Student: The target is a Bacteroidota protein containing a restriction system Mrr-like N-terminal domain.

Target sequence: MNDKDINIQHLKFTQRPIPIPVDYRPLYKISIIILVLKLCCRDNASTLLKLHLFSWILKSDSNMNVMRNYIISNYKKEIEVWNIEPALNRALQFAVADGLCEMTSTKKYKLTEKGESFYNSIIESESFTKEVEFLKFVGKNKITDSRIDEMTKQWKLQYVENK

Starting minibinder: MKKEFIRYIDRIFKLADENDDSLSKPFLLNVIKAIREGRVNQEYIDYAKELLDSMKDHMAEKVADLLKEFLDLLEEEEKRQ

In silico complex, binder last:
Amino acid sequence: MNDKDINIQHLKFTQRPIPIPVDYRPLYKISIIILVLKLCCRDNASTLLKLHLFSWILKSDSNMNVMRNYIISNYKKEIEVWNIEPALNRALQFAVADGLCEMTSTKKYKLTEKGESFYNSIIESESFTKEVEFLKFVGKNKITDSRIDEMTKQWKLQYVENK
Amino acid sequence: MKKEFIRYIDRIFKLADENDDSLSKPFLLNVIKAIREGRVNQEYIDYAKELLDSMKDHMAEKVADLLKEFLDLLEEEEKRQ
Repeated sequence: MNDKDINIQHLKFTQRPIPIPVDYRPLYKISIIILVLKLCCRDNASTLLKLHLFSWILKSDSNMNVMRNYIISNYKKEIEVWNIEPALNRALQFAVADGLCEMTSTKKYKLTEKGESFYNSIIESESFTKEVEFLKFVGKNKITDSRIDEMTKQWKLQYVENK
Repeated sequence: MKKEFIRYIDRIFKLADENDDSLSKPFLLNVIKAIREGRVNQEYIDYAKELLDSMKDHMAEKVADLLKEFLDLLEEEEKRQ
């Protein structure tokens, strides 16, 4: 009866499931938005463009290394045009709807008080230690709006020269 | 790349600069990359239109409209093939 009783307990627990399992991909994207706003953005506020850049950076160890080398080389190693994805925009819509951030009158996304509490939960969970380590390395000063503007100018010039 | 595409691309960059539209530039560069890599098919065009719609509130209206015209042109060219 012991194994059957254990199986019945597991079946009974399974038969009372949590409603539809949460798709962790939106939660992952929401979490990186919150981390970027807190760790890499002045006034905890960012343009959509900057959020897309950091979403690309955090997609892989390879992308993080590319950006790290860009910074360490004093911005001399070029970065190819990154991919802009709808998944970030959808996650941002969820984050706004849930009150974690809000769009300002200047069309920036700013962390709310609820968003700061969520940030603390992310840090306490230790689920994003690699991302947090990288974002703390970047900080608020190494990838500024001016730097991002310079990146877009470099790509535009490459297009003009290669028509 | 077709001269008509180049004319649209140049107009969009110029208009984006005139309207201080930073976001439209990397969007356009992603489209240019897809053209150069031969990845522009109906699936890509649908994806790009969805992406544009989700971001246009962060773009200058005139620039977003011109981007939409360019995507429509790419769609017409794809259908001729």

Tutor: Every structure and binding effect we discuss is computed rather than measured.

Student: How do N30V and L51V together affect recognition of the target?

Tutor: Predicted recognition suffers badly. On binder helix 2, Val30 cannot make Asn30's hydrogen bond to the backbone of target Trp82. On helix 3, Leu51 rests against target Ile84 and Pro86, while the shorter valine keeps only Pro86. Either loss could be responsible.

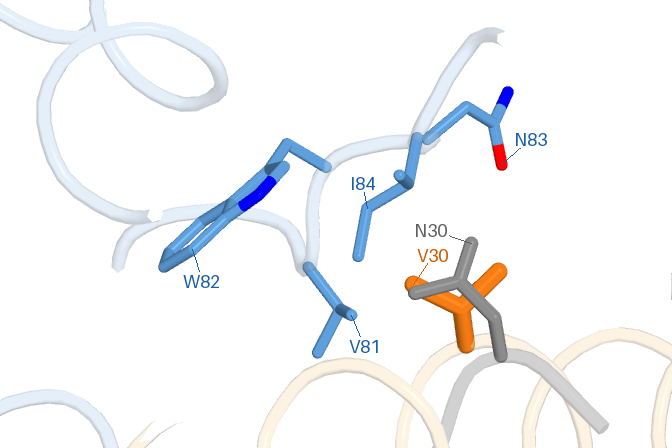
N30V beside target Val81, Trp82, Asn83 and Ile84, with the old side chain gray, the new one orange and target residues blue. Each close-up shows one of several predicted models, with close polar atoms joined by dashes; the text counts only contacts that most of the models share.

Student: Would D10P disrupt binding?

Tutor: Yes, modelled binding weakens. Binder Asp10 forms a salt bridge with target Lys163, whereas proline makes no lasting contact. Lacking a backbone NH, it may also unsettle helix 1.

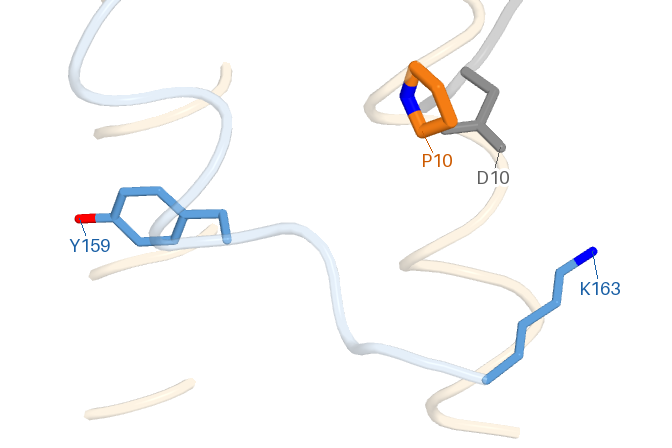
D10P with target Tyr159 and Lys163.

Student: Does a candidate with D17E and L51Y gain or lose affinity?

Tutor: It is predicted to lose a great deal. Binder Glu17 preserves the salt bridge to target Lys156. Tyrosine adds contacts with target His52 and Glu85, but binder Met55 loses target Ile84. The ring may crowd helix 3, though its effect is not isolated.

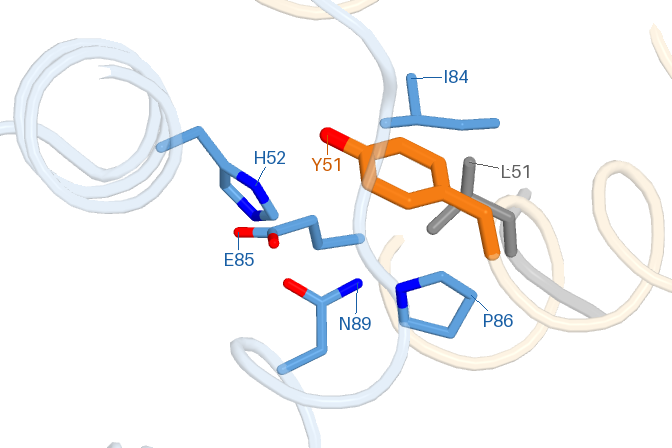
L51Y among target His52, Ile84, Glu85 and Pro86.

Student: Is D17Y with S54T an improvement?

Tutor: No, it's a predicted step backward. Binder Thr54 hydrogen-bonds to target Asn89 as serine does, while binder Tyr17 merely leans on target Lys156. The missing charge pair seems the likelier cause.

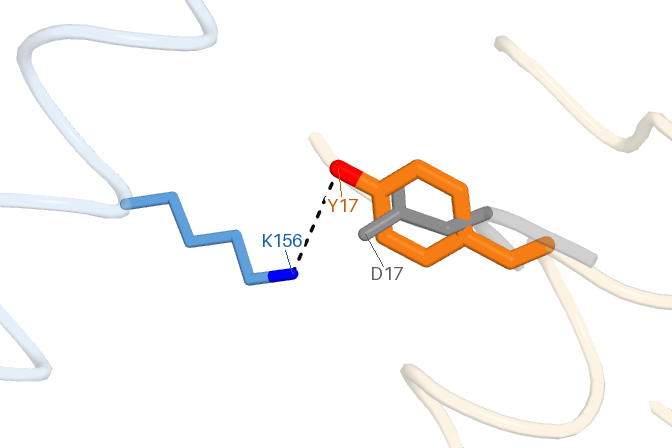
D17Y beside target Lys156.

Student: Does the I9W candidate bind less or more avidly?

Tutor: About equally avidly, by prediction. Tryptophan keeps isoleucine's contact with target Tyr159 and adds Leu157, but helix 1 loses both salt bridges to the target, perhaps cancelling any benefit. The starting sequence remains the working design.

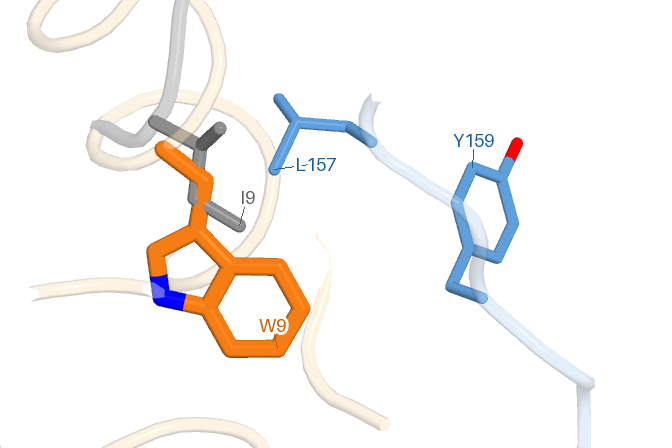
I9W with target Leu157 and Tyr159.

Student: Say we introduce I6G, E50K and H58Y. Gain, loss, or no real change?

Tutor: A large predicted loss, and the binder shifts position. Glycine gives up light contact with target Tyr159 and Lys163, and the charge reversal removes a salt bridge to target Arg90. Binder Tyr58 trades histidine's hydrogen bonds to target Tyr109 and the Lys107 backbone for one to Gln93. The three effects cannot be separated.

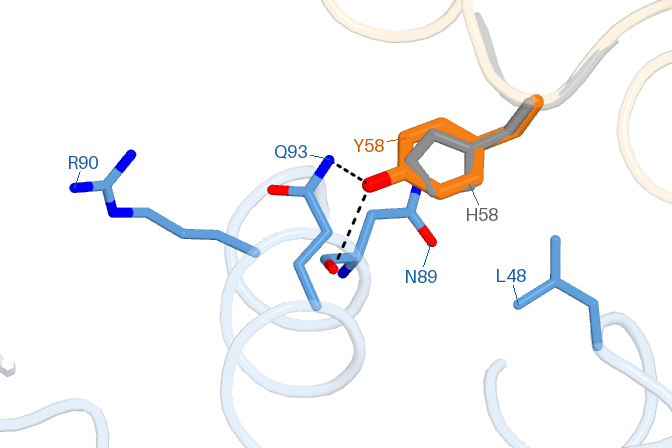
H58Y near target Leu48, Asn89 and Gln93, with the old binder overlaid on the new pose.

Student: What do L23H and N30V do to recognition?

Tutor: It suffers greatly in the prediction, and again the binder moves. On helix 2, His23 touches target Leu48 as well as leucine's partner, Leu49. Binder Val30 meets target Ile84 but forfeits the bond to the Trp82 backbone, a plausible weakness of both N30V candidates.

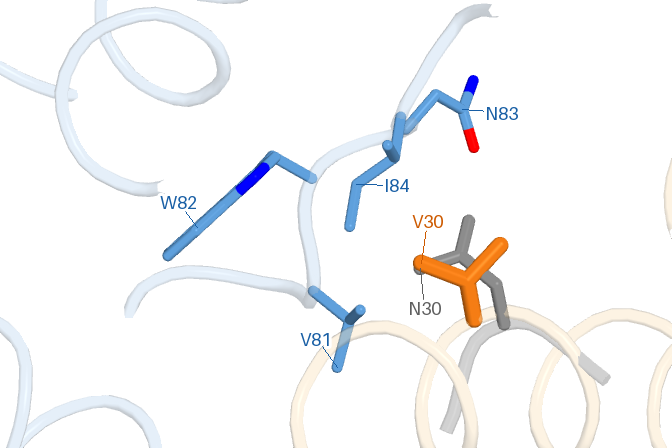
N30V alongside target Val81 through Ile84.

Student: Would I6V with L29F disrupt binding?

Tutor: No, it enhances predicted binding and becomes the working design. Binder Val6 settles against target Lys163, which isoleucine only grazes. On helix 2, Phe29 keeps leucine's contacts with target Val81 and Trp155 and adds Lys156. A flat ring may suit these nonpolar side chains and lysine's hydrocarbon stem, although either mutation could supply the gain.

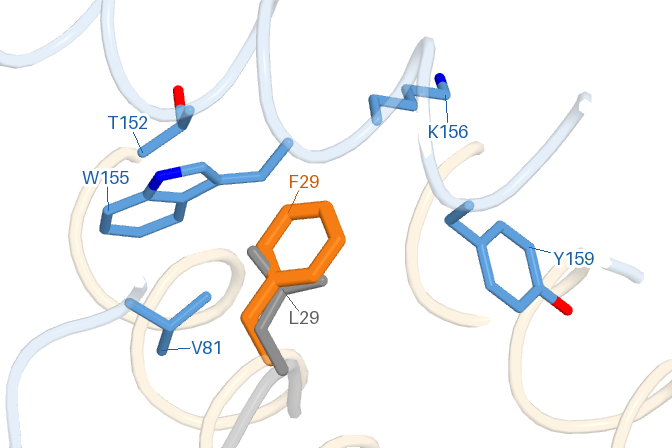
L29F among target Val81, Trp155, Lys156 and Tyr159.

Student: Do L51F and D57I gain or lose affinity against that working design?

Tutor: Computed affinity drops sharply. Binder Phe51 adds target His52, and binder Ile57 reaches target Met103 and makes a backbone hydrogen bond with Lys107, which aspartate only brushes. Yet binder Ser54 and Met55 lose packing against the target. As with L51Y, a ring may be displacing its neighbours.

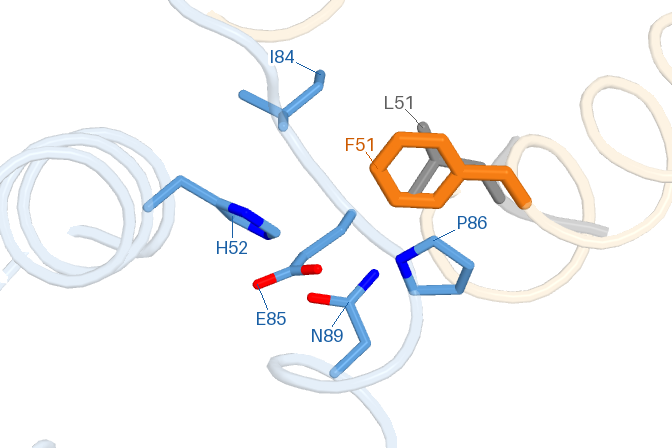
L51F with target His52, Ile84, Pro86 and Asn89.

Student: Is F13A with F27Y an improvement?

Tutor: No, it's a long step backward in predicted binding. Binder Phe13 spans target Lys156 and Tyr159, while alanine reaches only Lys156. Either ring at binder position 27 just skims target Ile84, so the lost bulk on helix 1 is the likelier explanation.

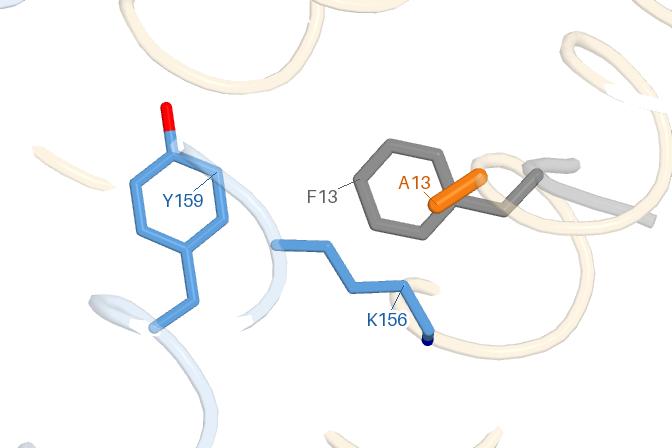
F13A beside target Lys156 and Tyr159.

Student: Does Y47F make binding less or more avid?

Tutor: Expected binding is about equally avid, so the working design stands. This helix 3 ring still sits on target Pro86, and the hydroxyl's lost hydrogen bond to the target Ile84 backbone appears dispensable.

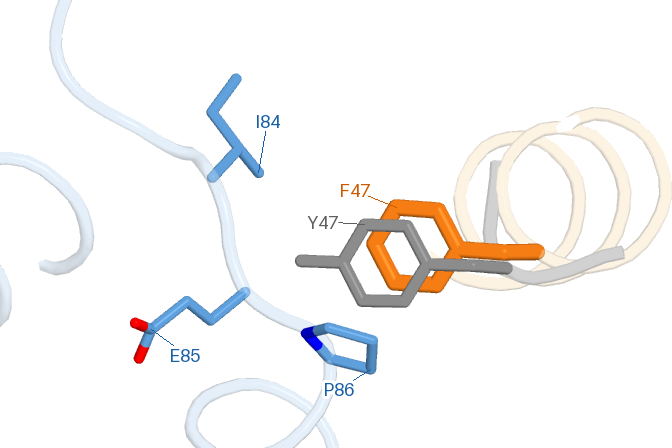
Y47F with target Ile84, Glu85 and Pro86.

Student: Say we combine F13L, Y47F and S54Q. Gain, loss, or no real change?

Tutor: A predicted gain, and all three carry forward. Binder Leu13 releases target Lys156 but keeps Tyr159, which binder Asp10 and Phe29 now also engage. Binder Phe47 keeps target Pro86 without the hydroxyl's bond, and binder Gln54 retains serine's hydrogen bond to target Asn89. Y47F alone is neutral, suggesting that the other mutations, or the combination, matter.

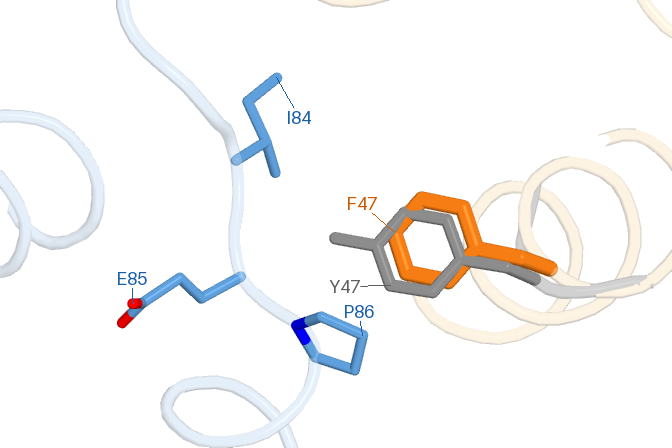
Y47F beside target Ile84 through Pro86.

Student: How does recognition respond to V6L and F29I?

Tutor: Modelled recognition suffers heavily. Binder Leu6 leaves target Lys163 and scarcely reaches Glu161. Binder Ile29 holds target Val81 and Trp155 but loses Lys156 and Tyr159, plausibly because it lacks the ring's reach. Both mutations may contribute.

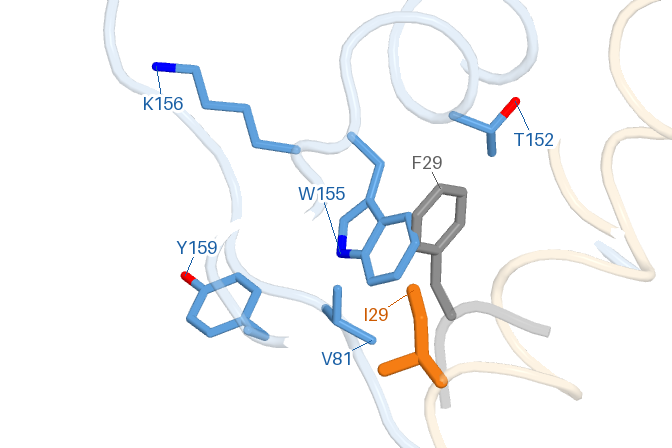
F29I among target Val81, Trp155, Lys156 and Tyr159.

Student: Would N30H disrupt binding?

Tutor: Yes, severely, according to the prediction. Histidine lies against target Val81, Trp82 and Asn83 but lacks asparagine's hydrogen bond to the Trp82 backbone. Together with the valine candidates, this single mutation suggests that packing cannot replace that bond.

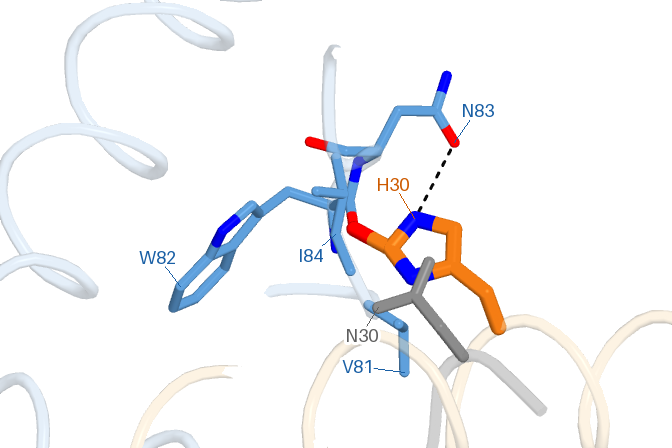
N30H with target Val81, Trp82 and Asn83.

Student: Does I9L with F29W gain or lose affinity?

Tutor: It loses much of its predicted affinity. Binder Leu9 contacts target Val160 in place of Tyr159. Binder Trp29 keeps phenylalanine's partners and also reaches Val160, but binder Asp10 and Leu13 lose target Tyr159. Either mutation might be disturbing the fit of helix 1.

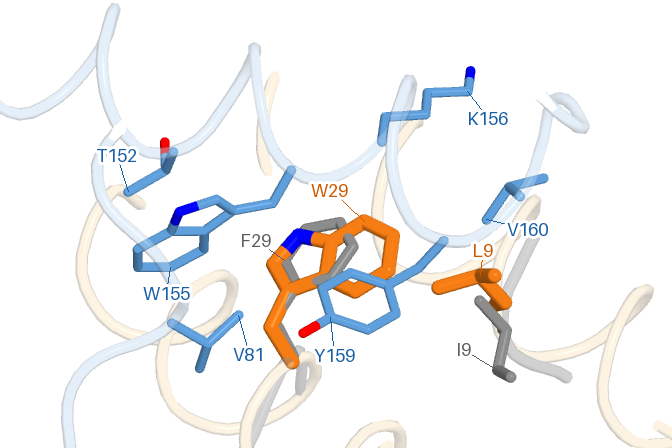
F29W and I9L near target Trp155, Tyr159 and Val160.

Student: Is M55W with D57A an improvement?

Tutor: No, the computed result is much worse. Binder Trp55 meets the same target residues as methionine, Leu48, His52 and Ile84, and binder Ala57 keeps the backbone bond to target Lys107. Nearby, binder Leu51 loses target Pro86, and binder His58 loses its own bond to Lys107, hinting at crowding along helix 3.

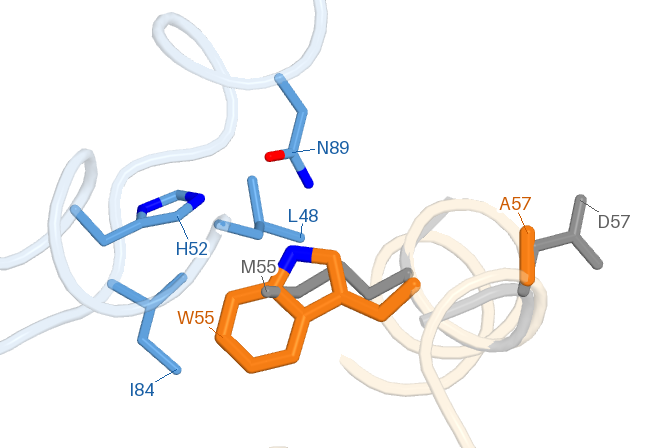
M55W and D57A with target Leu48, His52 and Ile84.

Student: Does the P26W candidate bind less or more avidly?

Tutor: More avidly in the prediction, so it becomes the working design. On helix 2, proline touches target Leu49, Thr152 and Trp155. Tryptophan gives up Thr152, adds target His52, Trp82 and Ile84, and hydrogen-bonds to the Trp82 backbone. There seems to be room for an indole, which offers both a broad surface and an NH donor.

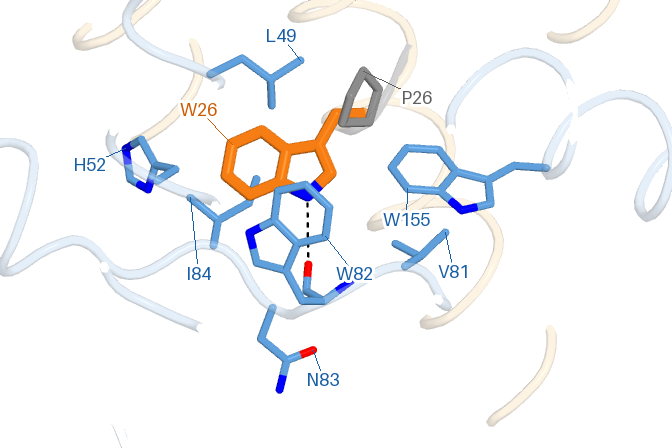
P26W among target Leu49, His52, Trp82, Ile84 and Trp155.

Student: Say we make Q54S. Gain, loss, or no real change?

Tutor: No real change is predicted, and glutamine stays. Serine makes only glancing contact with target Asn89, so glutamine's hydrogen bond to it apparently adds little here.

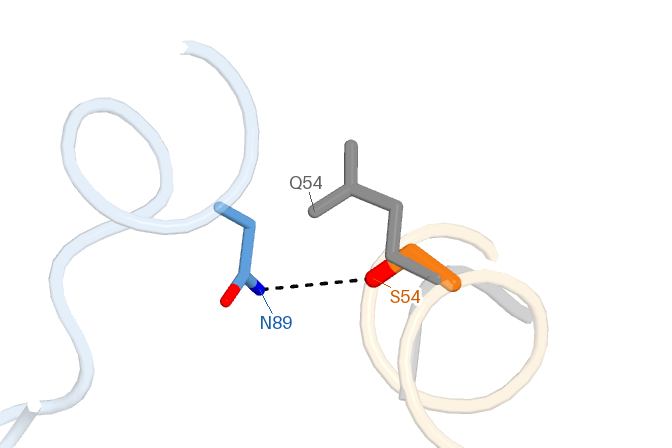
Q54S beside target Asn89.

Student: Which design is best overall?

Tutor: The one carrying I6V, F13L, P26W, L29F, Y47F and S54Q. It is predicted to bind far better than the start, with a confidently modelled interface.

Its sequence: MKKEFVRYIDRILKLADENDDSLSKWFLFNVIKAIREGRVNQEYIDFAKELLDQMKDHMAEKVADLLKEFLDLLEEEEKRQ

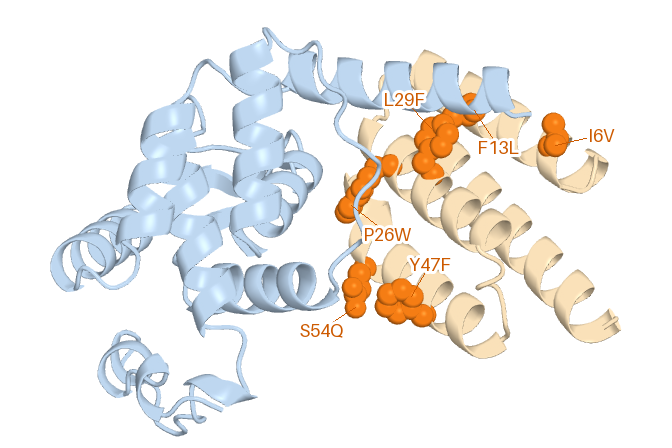
The final complex, with the target pale blue, the binder pale orange and side chains that differ from the start as orange spheres.

Student: What does this target want from a binder?

Tutor: The predictions favor a helix 2 with Trp26 and Asn30, both hydrogen-bonded to the backbone of target Trp82. Single mutations support those two choices. Evidence from paired mutations also favors binder Phe29, spanning target Val81, Trp155, Lys156 and Tyr159, over leucine, isoleucine or tryptophan.

On helix 1, they favor medium-sized nonpolar Ile9 and Leu13 against target Tyr159, with acidic Asp10 and Asp17 facing target Lys163 and Lys156. On helix 3, they favor keeping Leu51 and Met55 against target Ile84, and binder His58 bonded to target Lys107 and Tyr109, though none of these three is varied alone. Binder position 47 accepts tyrosine or phenylalanine, and 54 serine or glutamine.

They disfavor proline at binder position 10 and valine or histidine at 30. Less certainly, they disfavor alanine at 13, losing the charge at 17, valine at 51, and rings at 51 or 55. Extra bulk appears to help where it fills available room without dislodging the main contacts around it.